# Antibody Fv variants against an NlpC/P60 domain-containing protein

Target, an NlpC/P60 domain-containing protein from Bacteroidota: MDCSGFTQQVARLVGIVLPRDASQQIEKGTEIGFLAEAKVSDLAFFDNEEGRITHTGVLLGNDKIIHSSGKVRIDRIDQQGIFNQELQKYTHRLRVLKNIVG

Starting Fv, with VH and VL each numbered sequentially: VH: QVELVQSGAEVKKPGESLKISCKGSGYDFEVSYMGWVRQAPGKGLEWMGEILAEISFTEYSPSFQGQVTISADKSISTAYLQWSSLKASDTAMYYCAKVESYSWAILYWGQGTLVTVSS VL: DIALTQPASVSGSPGQSITISCTGTSSNIGGGNYVSWYQQHPGKAPKLMIYEDSERPSGVSNRFSGSKSGNTASLTISGLQAEDEADYYCSSGDSSGIIIVFGGGTKLTVL

Predicted complex (target, then binder):
């Protein structure tokens, strides 16, 4: 299951219909300025060097994010993005946070 | 220090149930995949499936879907492999495996639990 | 999904180098999926020797090296020693990203 399809399924459980593609999913919800203000179930969107949205995930709290990158993963997240502790590097750059439930 | 410690050997009869365990320590258990690998006597390794304990997300190999239940109790950092009705063909060594999901490598293996099913 | 193909056995003399092959399909190894290698001595759990095609975990001798080209991965053991005698398994993720596929195993004999 890819990341936007996974996020779509999680959103469905709380009664929100999201588009299939990550670039379309970013059009939903209310923008959150800082990760410290985000809540469990809020979405995070990630971009490439050209600013295009290429990845999404669902926040679990405690600086953790669940996302589909090859497979379902739980990784650390901070204001810079998703950090892979085993590789000791960021794998996805945080662009915007969204509240989809309200 | 990462350590995976499995429950002891089991001798069972066909039709009996069984739940074996694997306790992980030295790492963040609930955000890491824990898998199970079967090795029948004199045979190779077979992937059975895995669990991501934080959300109880399981994935099974098609050959084992519906044949076993993989579960976890994250409060005690323990994963389980369970049969509702054992068959003689379930006789095997069972290893738990700490899986790195980026590379699909099994970083650490439990010591194994020998399950013997005979009438 | 089908198992990765390994020779059933290989042999070599102390000090020599040997290579164990692991051949998959475009749905696993040929699709760019990482290959890992495990060593298993009789009665023991497997041990990770190579991951990400060619990386060695800490504590694994540099006599062990891995490579991959097309649908085939290789484990090379140089300077063979008696303790290298064991079964060796390769693995790869499958095209679905859901399961791990193992090779059938190779028994290495050191003569």
């Amino acid at each position: 299951m890819d990341c936007s399809g996974f996020t779509q399924q999680v959103a469905r459980l709380v009664g929100i219909v999201l588009p299939r593609d990550a670039s379309q999913q970013i059009e939903k919800g209310t923008e959150i300025g800082f990760l410290a203000e985000a809540k469990v179930s809020d979405l995070a969107f990630f971009d490439n060097e050209e600013g295009r949205i290429t990845h999404t995930g669902v926040l679990l709290g405690n600086d953790k994010i669940i996302h589909s990158s090859g497979k379902v993963r739980i990784d650390r997240i901070d204001q810079q993005g998703i950090f892979n502790q085993e590789l000791q590097k960021y794998t996805h750059r945080l662009r915007v946070l969204k509240n989809i439930v309200g | 220090q990462v350590e995976l410690v499995q429950s002891g050997a089991e001798v069972k009869k066909p039709g009996e149930s069984l739940k074996i365990s694997c306790k992980g320590s030295g790492y963040d258990f609930e955000v890491s995949y824990m898998g199970w690998v079967r090795q029948a006597p004199g045979k190779g390794l077979e992937w059975m499936g895995e669990i991501l304990a934080e959300i109880s997300f399981t994935e099974y190999s098609p050959s084992f879907q519906g044949q076993v239940t993989i579960s976890a109790d994250k409060s005690i950092s323990t994963a389980y492999l369970q049969w509702s009705s054992l068959k003689a063909s379930d006789t095997a060594m069972y290893y738990c495996a700490k899986v790195e999901s980026y590379s699909w490598a099994i970083l650490y293996w439990g010591q194994g639990t020998l399950v013997t099913v005979s009438s | 999904d089908i198992a990765l193909t390994q020779p059933a056995s290989v042999s070599g003399s102390p000090g020599q180098s040997i290579t164990i092959s692991c051949t998959g399909t475009s749905s696993n190894i040929g699709g760019g999926n990482y290959v890992s290698w495990y060593q298993q001595h009789p009665g023991k759990a497997p041990k990770l020797m190579i991951y990400e095609d060619s990386e060695r975990p800490s504590g694994v001798s540099n006599r062990f090296s891995g490579s991959k080209s097309g649908n085939t991965a290789s484990l090379t053991i140089s300077g063979l020693q008696a303790e290298d005698e064991a079964d060796y398994y390769c693995s790869s993720g499958d095209s679905s990203g859901i399961i791990i596929v193992f090779g059938g195993g190779t028994k290495l004999t050191v003569l």

Every structure and binding outcome described here was predicted by computation, and none was measured.

## VH D28S, VH S101G and VL G97K

The mutant combining VH D28S, VH S101G and VL G97K underperformed the starting design in silico. It had no reliable pose, so any explanation is an inference. The VH changes removed the groups that formed a salt bridge with target K64 and a hydrogen bond with target R73, while VL K97 may have brought a repelling charge near target K71.

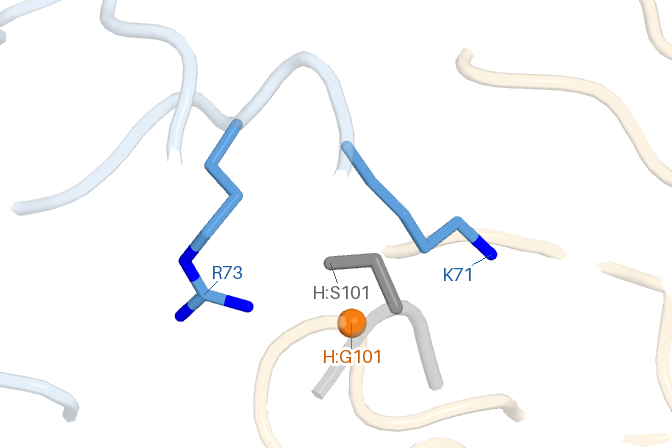
VH S101G beside target K71 and R73, with the old side chain in gray, the new residue in orange and the target in blue. These views use one predicted model apiece and draw its polar contacts as dashes; a bond that most other predictions lack is treated as absent in the text.

## VH F57L, S101G and W104N

Together, VH F57L, S101G and W104N were predicted to be advantageous, and the mutant became the running best. In CDR-H2, L57 rested on target V72 as the phenylalanine had. In CDR-H3, N104 replaced tryptophan packing against target K71 with a hydrogen bond, a plausible fit for a lysine's polar tip. VH G101 gave up the hydrogen bond to target R73, so that bond was dispensable in this combination.

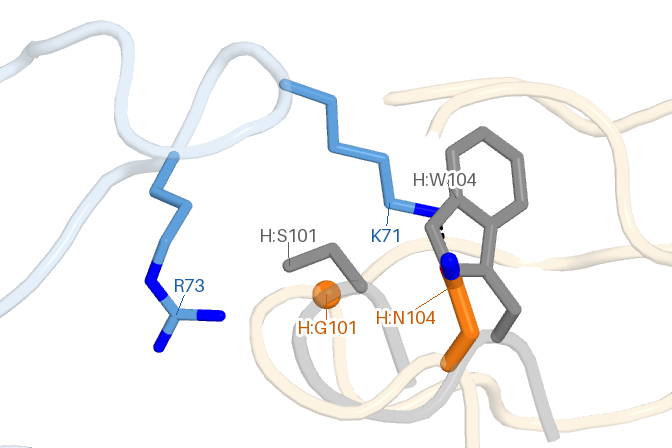
VH S101G and W104N with target K71 and R73.

## VH D28G, Y33N and L107Y

VH D28G, Y33N and L107Y were predicted to be very damaging relative to the running best, and the complex could not be modelled with confidence. VH Y33 had lain against target K71 and V72 and hydrogen-bonded to the V72 backbone, probably beyond an asparagine's reach. Removing the VH D28 salt bridge to target K64 may have added to the cost.

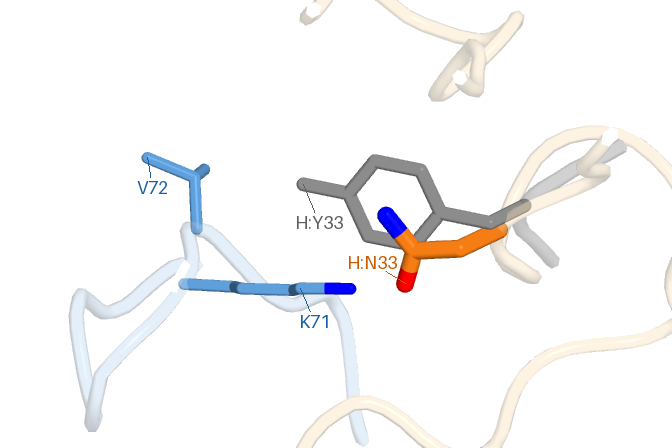
VH Y33N with target K71 and V72.

## VH I55H, VH N104R and VL Y51F

With VH I55H, VH N104R and VL Y51F, the Fv underperformed badly in silico. Its placement was uncertain, leaving only the old contacts as clues. Arginine put a positive charge where VH N104 had bonded to target K71, and histidine put a polar ring where VH I55 had met hydrophobic target I66. VL Y51 had only grazed target L87.

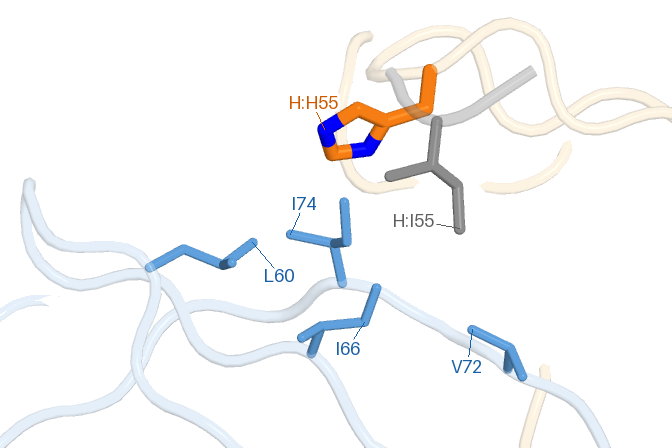
VH I55H among target L60, I66, V72 and I74.

## VH E54R, VH Y102F and VL I98F

The combination of VH E54R, VH Y102F and VL I98F was predicted to be very harmful and gave no dependable pose. VH E54 had leaned on target I74, while the other two residues had made only light contact. Reversing a charge near target K64 may have been unfavorable, but the contacts did not single out a cause.

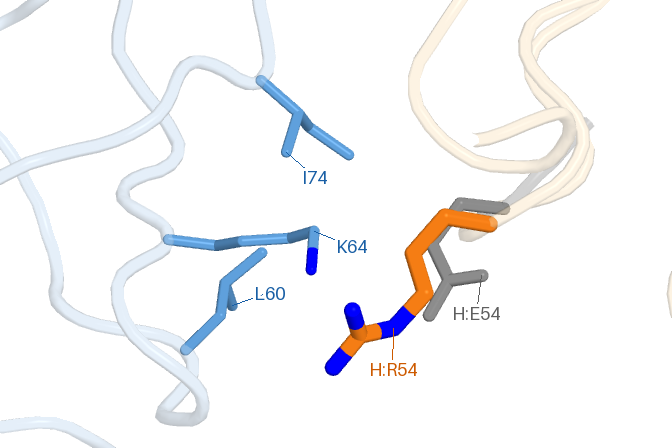
VH E54R with target L60, K64 and I74.

## VH Y33S, VH K98N and VL S96Y

A mutant carrying VH Y33S, VH K98N and VL S96Y greatly underperformed the running best in silico. No trustworthy arrangement emerged. Serine was probably too small to reproduce the packing of VH Y33 and its bond to the target V72 backbone, and a neutral asparagine could not keep the salt bridge from VH K98 to target E86.

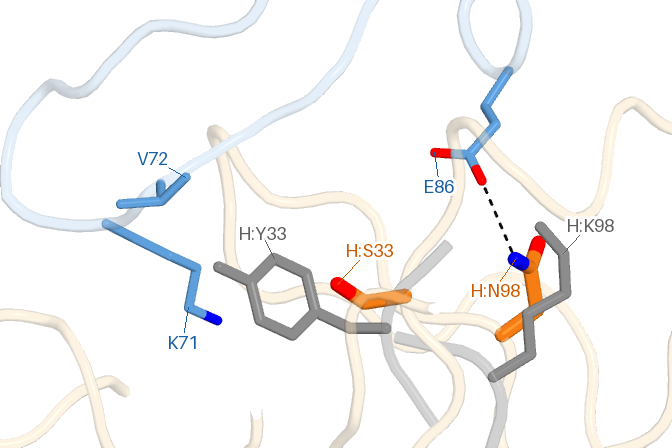
VH Y33S and K98N with target K71, V72 and E86.

## VH E50Y, E100W and L107R

VH E50Y, E100W and L107R were predicted to be severely damaging as a set. The new contacts could not be resolved, but two salt bridges had lost their acids: VH E50 had paired with target K71, and VH E100 with target R73. Bulky, uncharged aromatics probably suited this basic patch poorly.

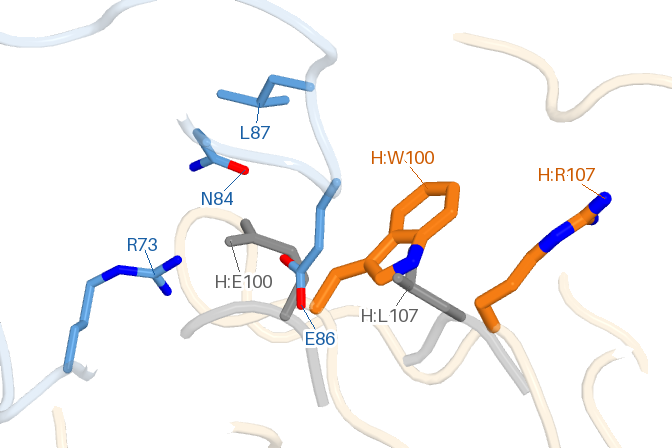
VH E100W and L107R with target R73, N84, E86 and L87.

## VH I55V and VL Y51A

The pair VH I55V and VL Y51A was predicted to be tolerated, finishing about level with the running best, and was not carried forward. The shorter VH V55 only brushed target I66 and I74, where isoleucine had packed against I66. VL A51, in the framework, lost a faint contact with target L87. Neither original contact appeared essential in this background.

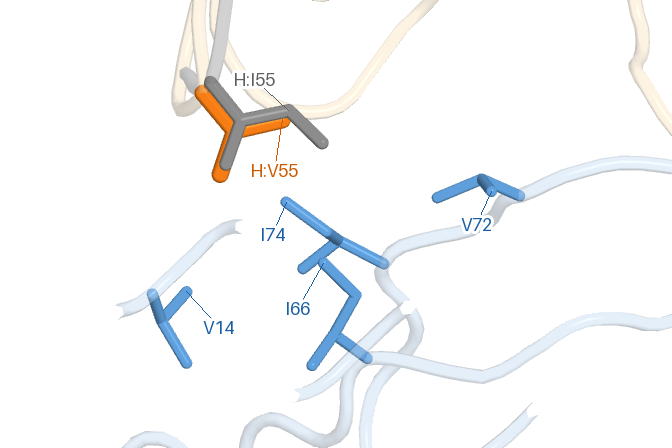
VH I55V with target V14, I66, V72 and I74.

## VH D28E and Y102Q

The mutant with VH D28E and Y102Q outperformed the running best in silico and replaced it. In CDR-H1, E28 kept the salt bridge to target K64 and added one to target R76, plausibly because its extra methylene extended the acid's reach. VH Q102, like the tyrosine, touched the target only lightly, now at T91 instead of L87. The added bridge offered the clearer explanation, although neither change was tested alone.

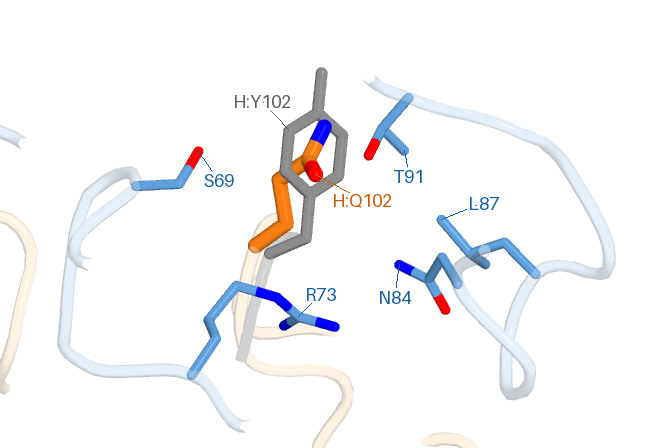
VH Y102Q with target S69, R73, N84, L87 and T91.

## VH V31I and E100D

VH V31I with E100D was predicted to be harmful. The larger VH I31 added packing against target K64 to its contact with I74. VH D100 held the salt bridge to target R73 but lost the hydrogen bond to N84 and the packing against E86 and L87. Losing these loop contacts may have outweighed any relief from leaving the like charge of target E86.

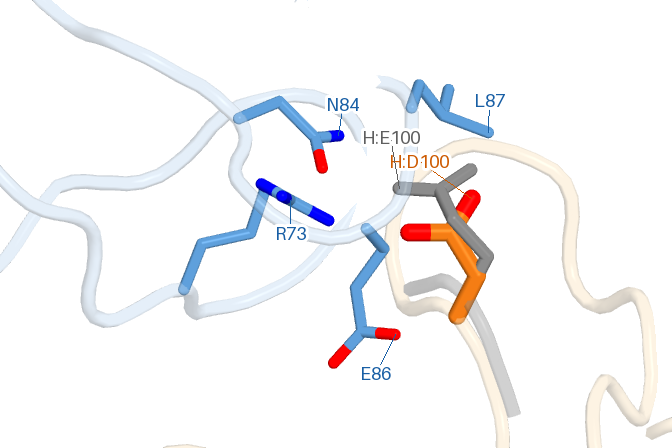
VH E100D with target R73, N84, E86 and L87.

## VH G101N and VL Y51W

Introducing VH G101N and VL Y51W gave a mutant that underperformed in silico. VH N101 settled against target R73, VL W51 stayed on target L87, and VH Q102 gained a hydrogen bond to target N84. However, VH S32 lost its hydrogen bond to target E86, VH E100 its packing against target L87, and VL E52 its salt bridge to target K89. The larger side chains may have disturbed the fit along this stretch.

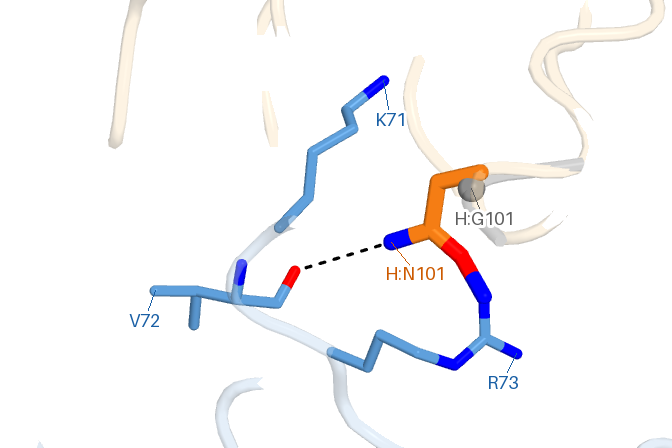
VH G101N with target K71, V72 and R73.

## VH E28Y and Y33D

The changes VH E28Y and Y33D were predicted to be highly damaging. VH Y28 lay against target Q85 in place of the salt bridges to K64 and R76. VH D33 formed a salt bridge with target K71 but gave up the tyrosine's packing there and its bond to the target V72 backbone. The new charge pair apparently could not repay those losses.

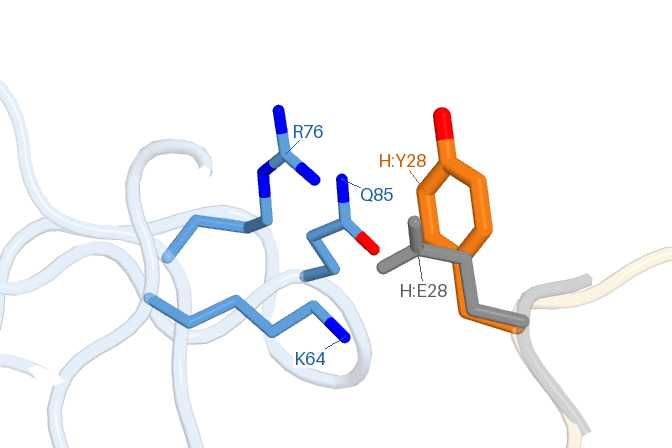
VH E28Y with target K64, R76 and Q85.

## VH E54H, V99N and G101R

Carrying VH E54H, V99N and G101R, the Fv underperformed by a wide margin in silico and could not be placed reliably. VH E54 had rested on target I74, while VH V99 and G101 had only skimmed the surface. An arginine close to target K71 and R73 could have caused both crowding and repulsion.

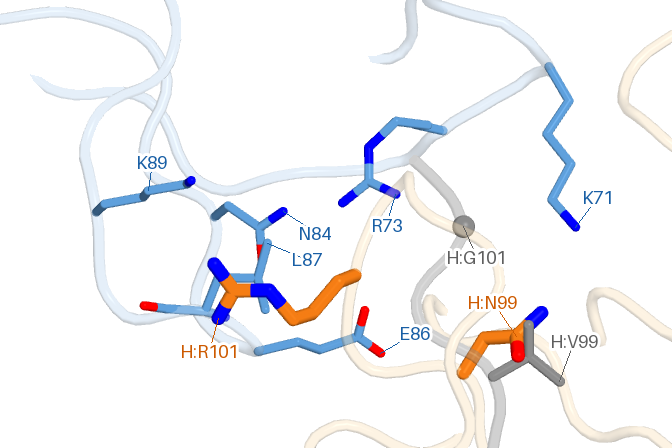
VH G101R and V99N laid onto the earlier design's pose, near target K71, R73 and E86.

## VH E30W and L52I

VH E30W and L52I were together predicted to be very harmful. VH W30 traded a salt bridge with target K64 for packing across K64, I74, D75 and R76, while VH I52 stayed on target I74. Nearby, VH V31 moved from target I74 to E86, VH E54 paired with target K64, and VH I55 met target I66. These shifts suggested a less favorable seating of the loops despite the added contacts.

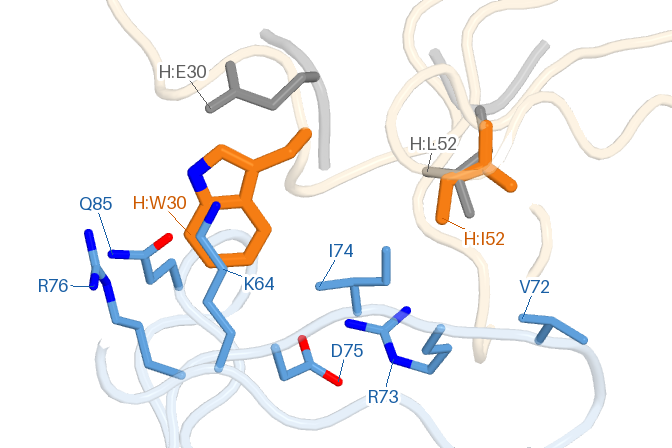
VH E30W and L52I with target K64, I74, D75 and R76.

## VH S32Y, K98R and Q102E

The mutant bearing VH S32Y, K98R and Q102E strongly underperformed in silico, with no convincing pose. Target E86 had received a hydrogen bond from VH S32 and a salt bridge from VH K98, and the larger replacements may not have fitted around it. The earlier light contacts of VH Q102 said little about the effect of an acid there.

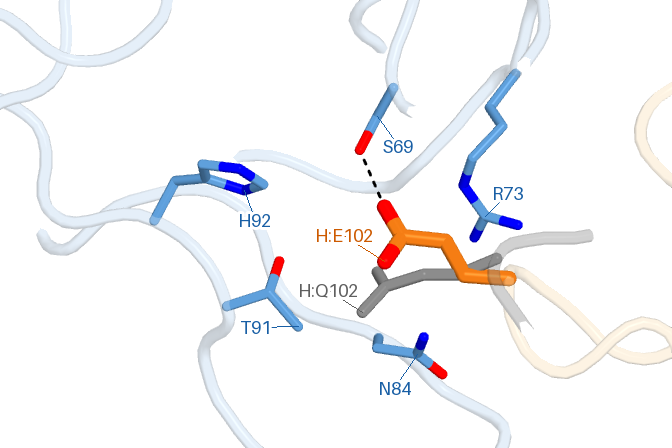
VH Q102E with target S69, R73, N84, T91 and H92.

## VH E50D, G101S and S103I

VH E50D, G101S and S103I were predicted to be helpful, and all were carried into the running best. VH D50 kept the salt bridge to target K71, VH S101 regained the hydrogen bond to target R73, and VH I103 packed against target L87 where serine had made no stable contact. Hydrogen bonds also appeared from VH Q102 to target N84 and, through backbone, between VL I98 and target K71.

VH E100 no longer sat close to the charge of target E86, although the bonds from VH S32 to target E86 and VH N104 to target K71 disappeared. New hydrophobic contact and reduced repulsion may both have contributed, but no single change could be credited.

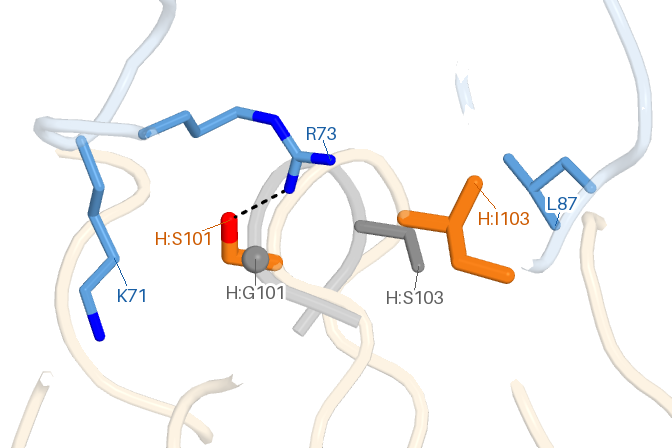
VH G101S and S103I with target K71, R73 and L87.

## VH E100D, S101N and L107I

In combination, VH E100D, S101N and L107I were predicted to be very damaging. VH D100 kept its contacts with target R73, N84 and E86 but left L87. VH N101 still bonded to target R73 and added packing against K71, and VH I107 remained on target E86. Such modest differences did not explain the size of the drop.

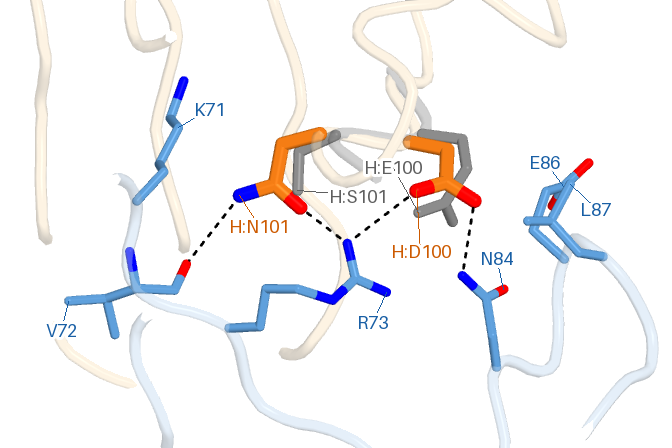
VH E100D and S101N with target K71, R73, N84, E86 and L87.

## The design with VH D28E, E50D, F57L, Y102Q, S103I and W104N

The overall best came from the VH E50D, G101S and S103I mutant. It far outperformed the starting design in silico, and its interface was predicted with confidence.

Final sequence: VH: QVELVQSGAEVKKPGESLKISCKGSGYEFEVSYMGWVRQAPGKGLEWMGDILAEISLTEYSPSFQGQVTISADKSISTAYLQWSSLKASDTAMYYCAKVESQINAILYWGQGTLVTVSS VL: DIALTQPASVSGSPGQSITISCTGTSSNIGGGNYVSWYQQHPGKAPKLMIYEDSERPSGVSNRFSGSKSGNTASLTISGLQAEDEADYYCSSGDSSGIIIVFGGGTKLTVL

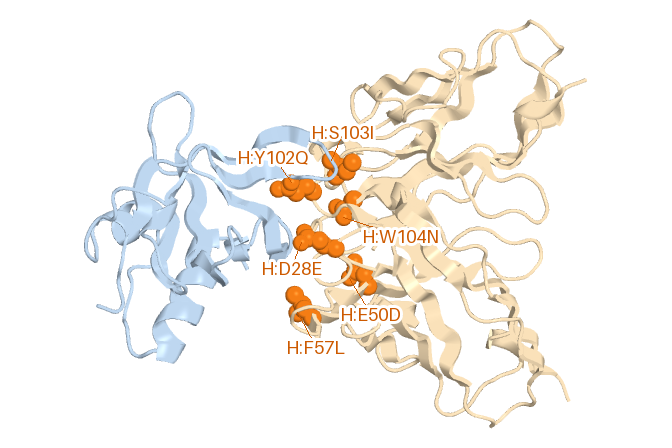
The whole final complex, with the target in pale blue, the binder in pale orange and side chains that differ from the start as orange spheres.

## What the predictions favored

The predictions favored acids facing the target's basic residues: VH E28 for K64 and R76, VH D50 (or glutamate) for K71, VH E100 for R73, and VL E52 for K89. VH K98 supplied the opposite charge for target E86. Length appeared to matter, since glutamate reached more partners than aspartate at VH 28 and 100, and both mutants containing VH E100D underperformed.

Along the target's strand, the preferred design kept VH Y33 against K71 and the V72 backbone, VH L57 on V72, and VH V31, L52 and E54 on I74. In CDR-H3, it placed hydrophobic I103 and L107 against target L87 and E86, polar Q102 by target N84, and a small residue at VH 101, where serine and glycine each appeared in an improved mutant.

The predictions disfavored mutants that replaced VH Y33 or K98, exchanged salt-bridging acids for aromatics, enlarged VH 101 beyond serine, or added positive charge near target K64, K71 or R73. Because every mutant combined changes, these preferences remain inferences about individual positions.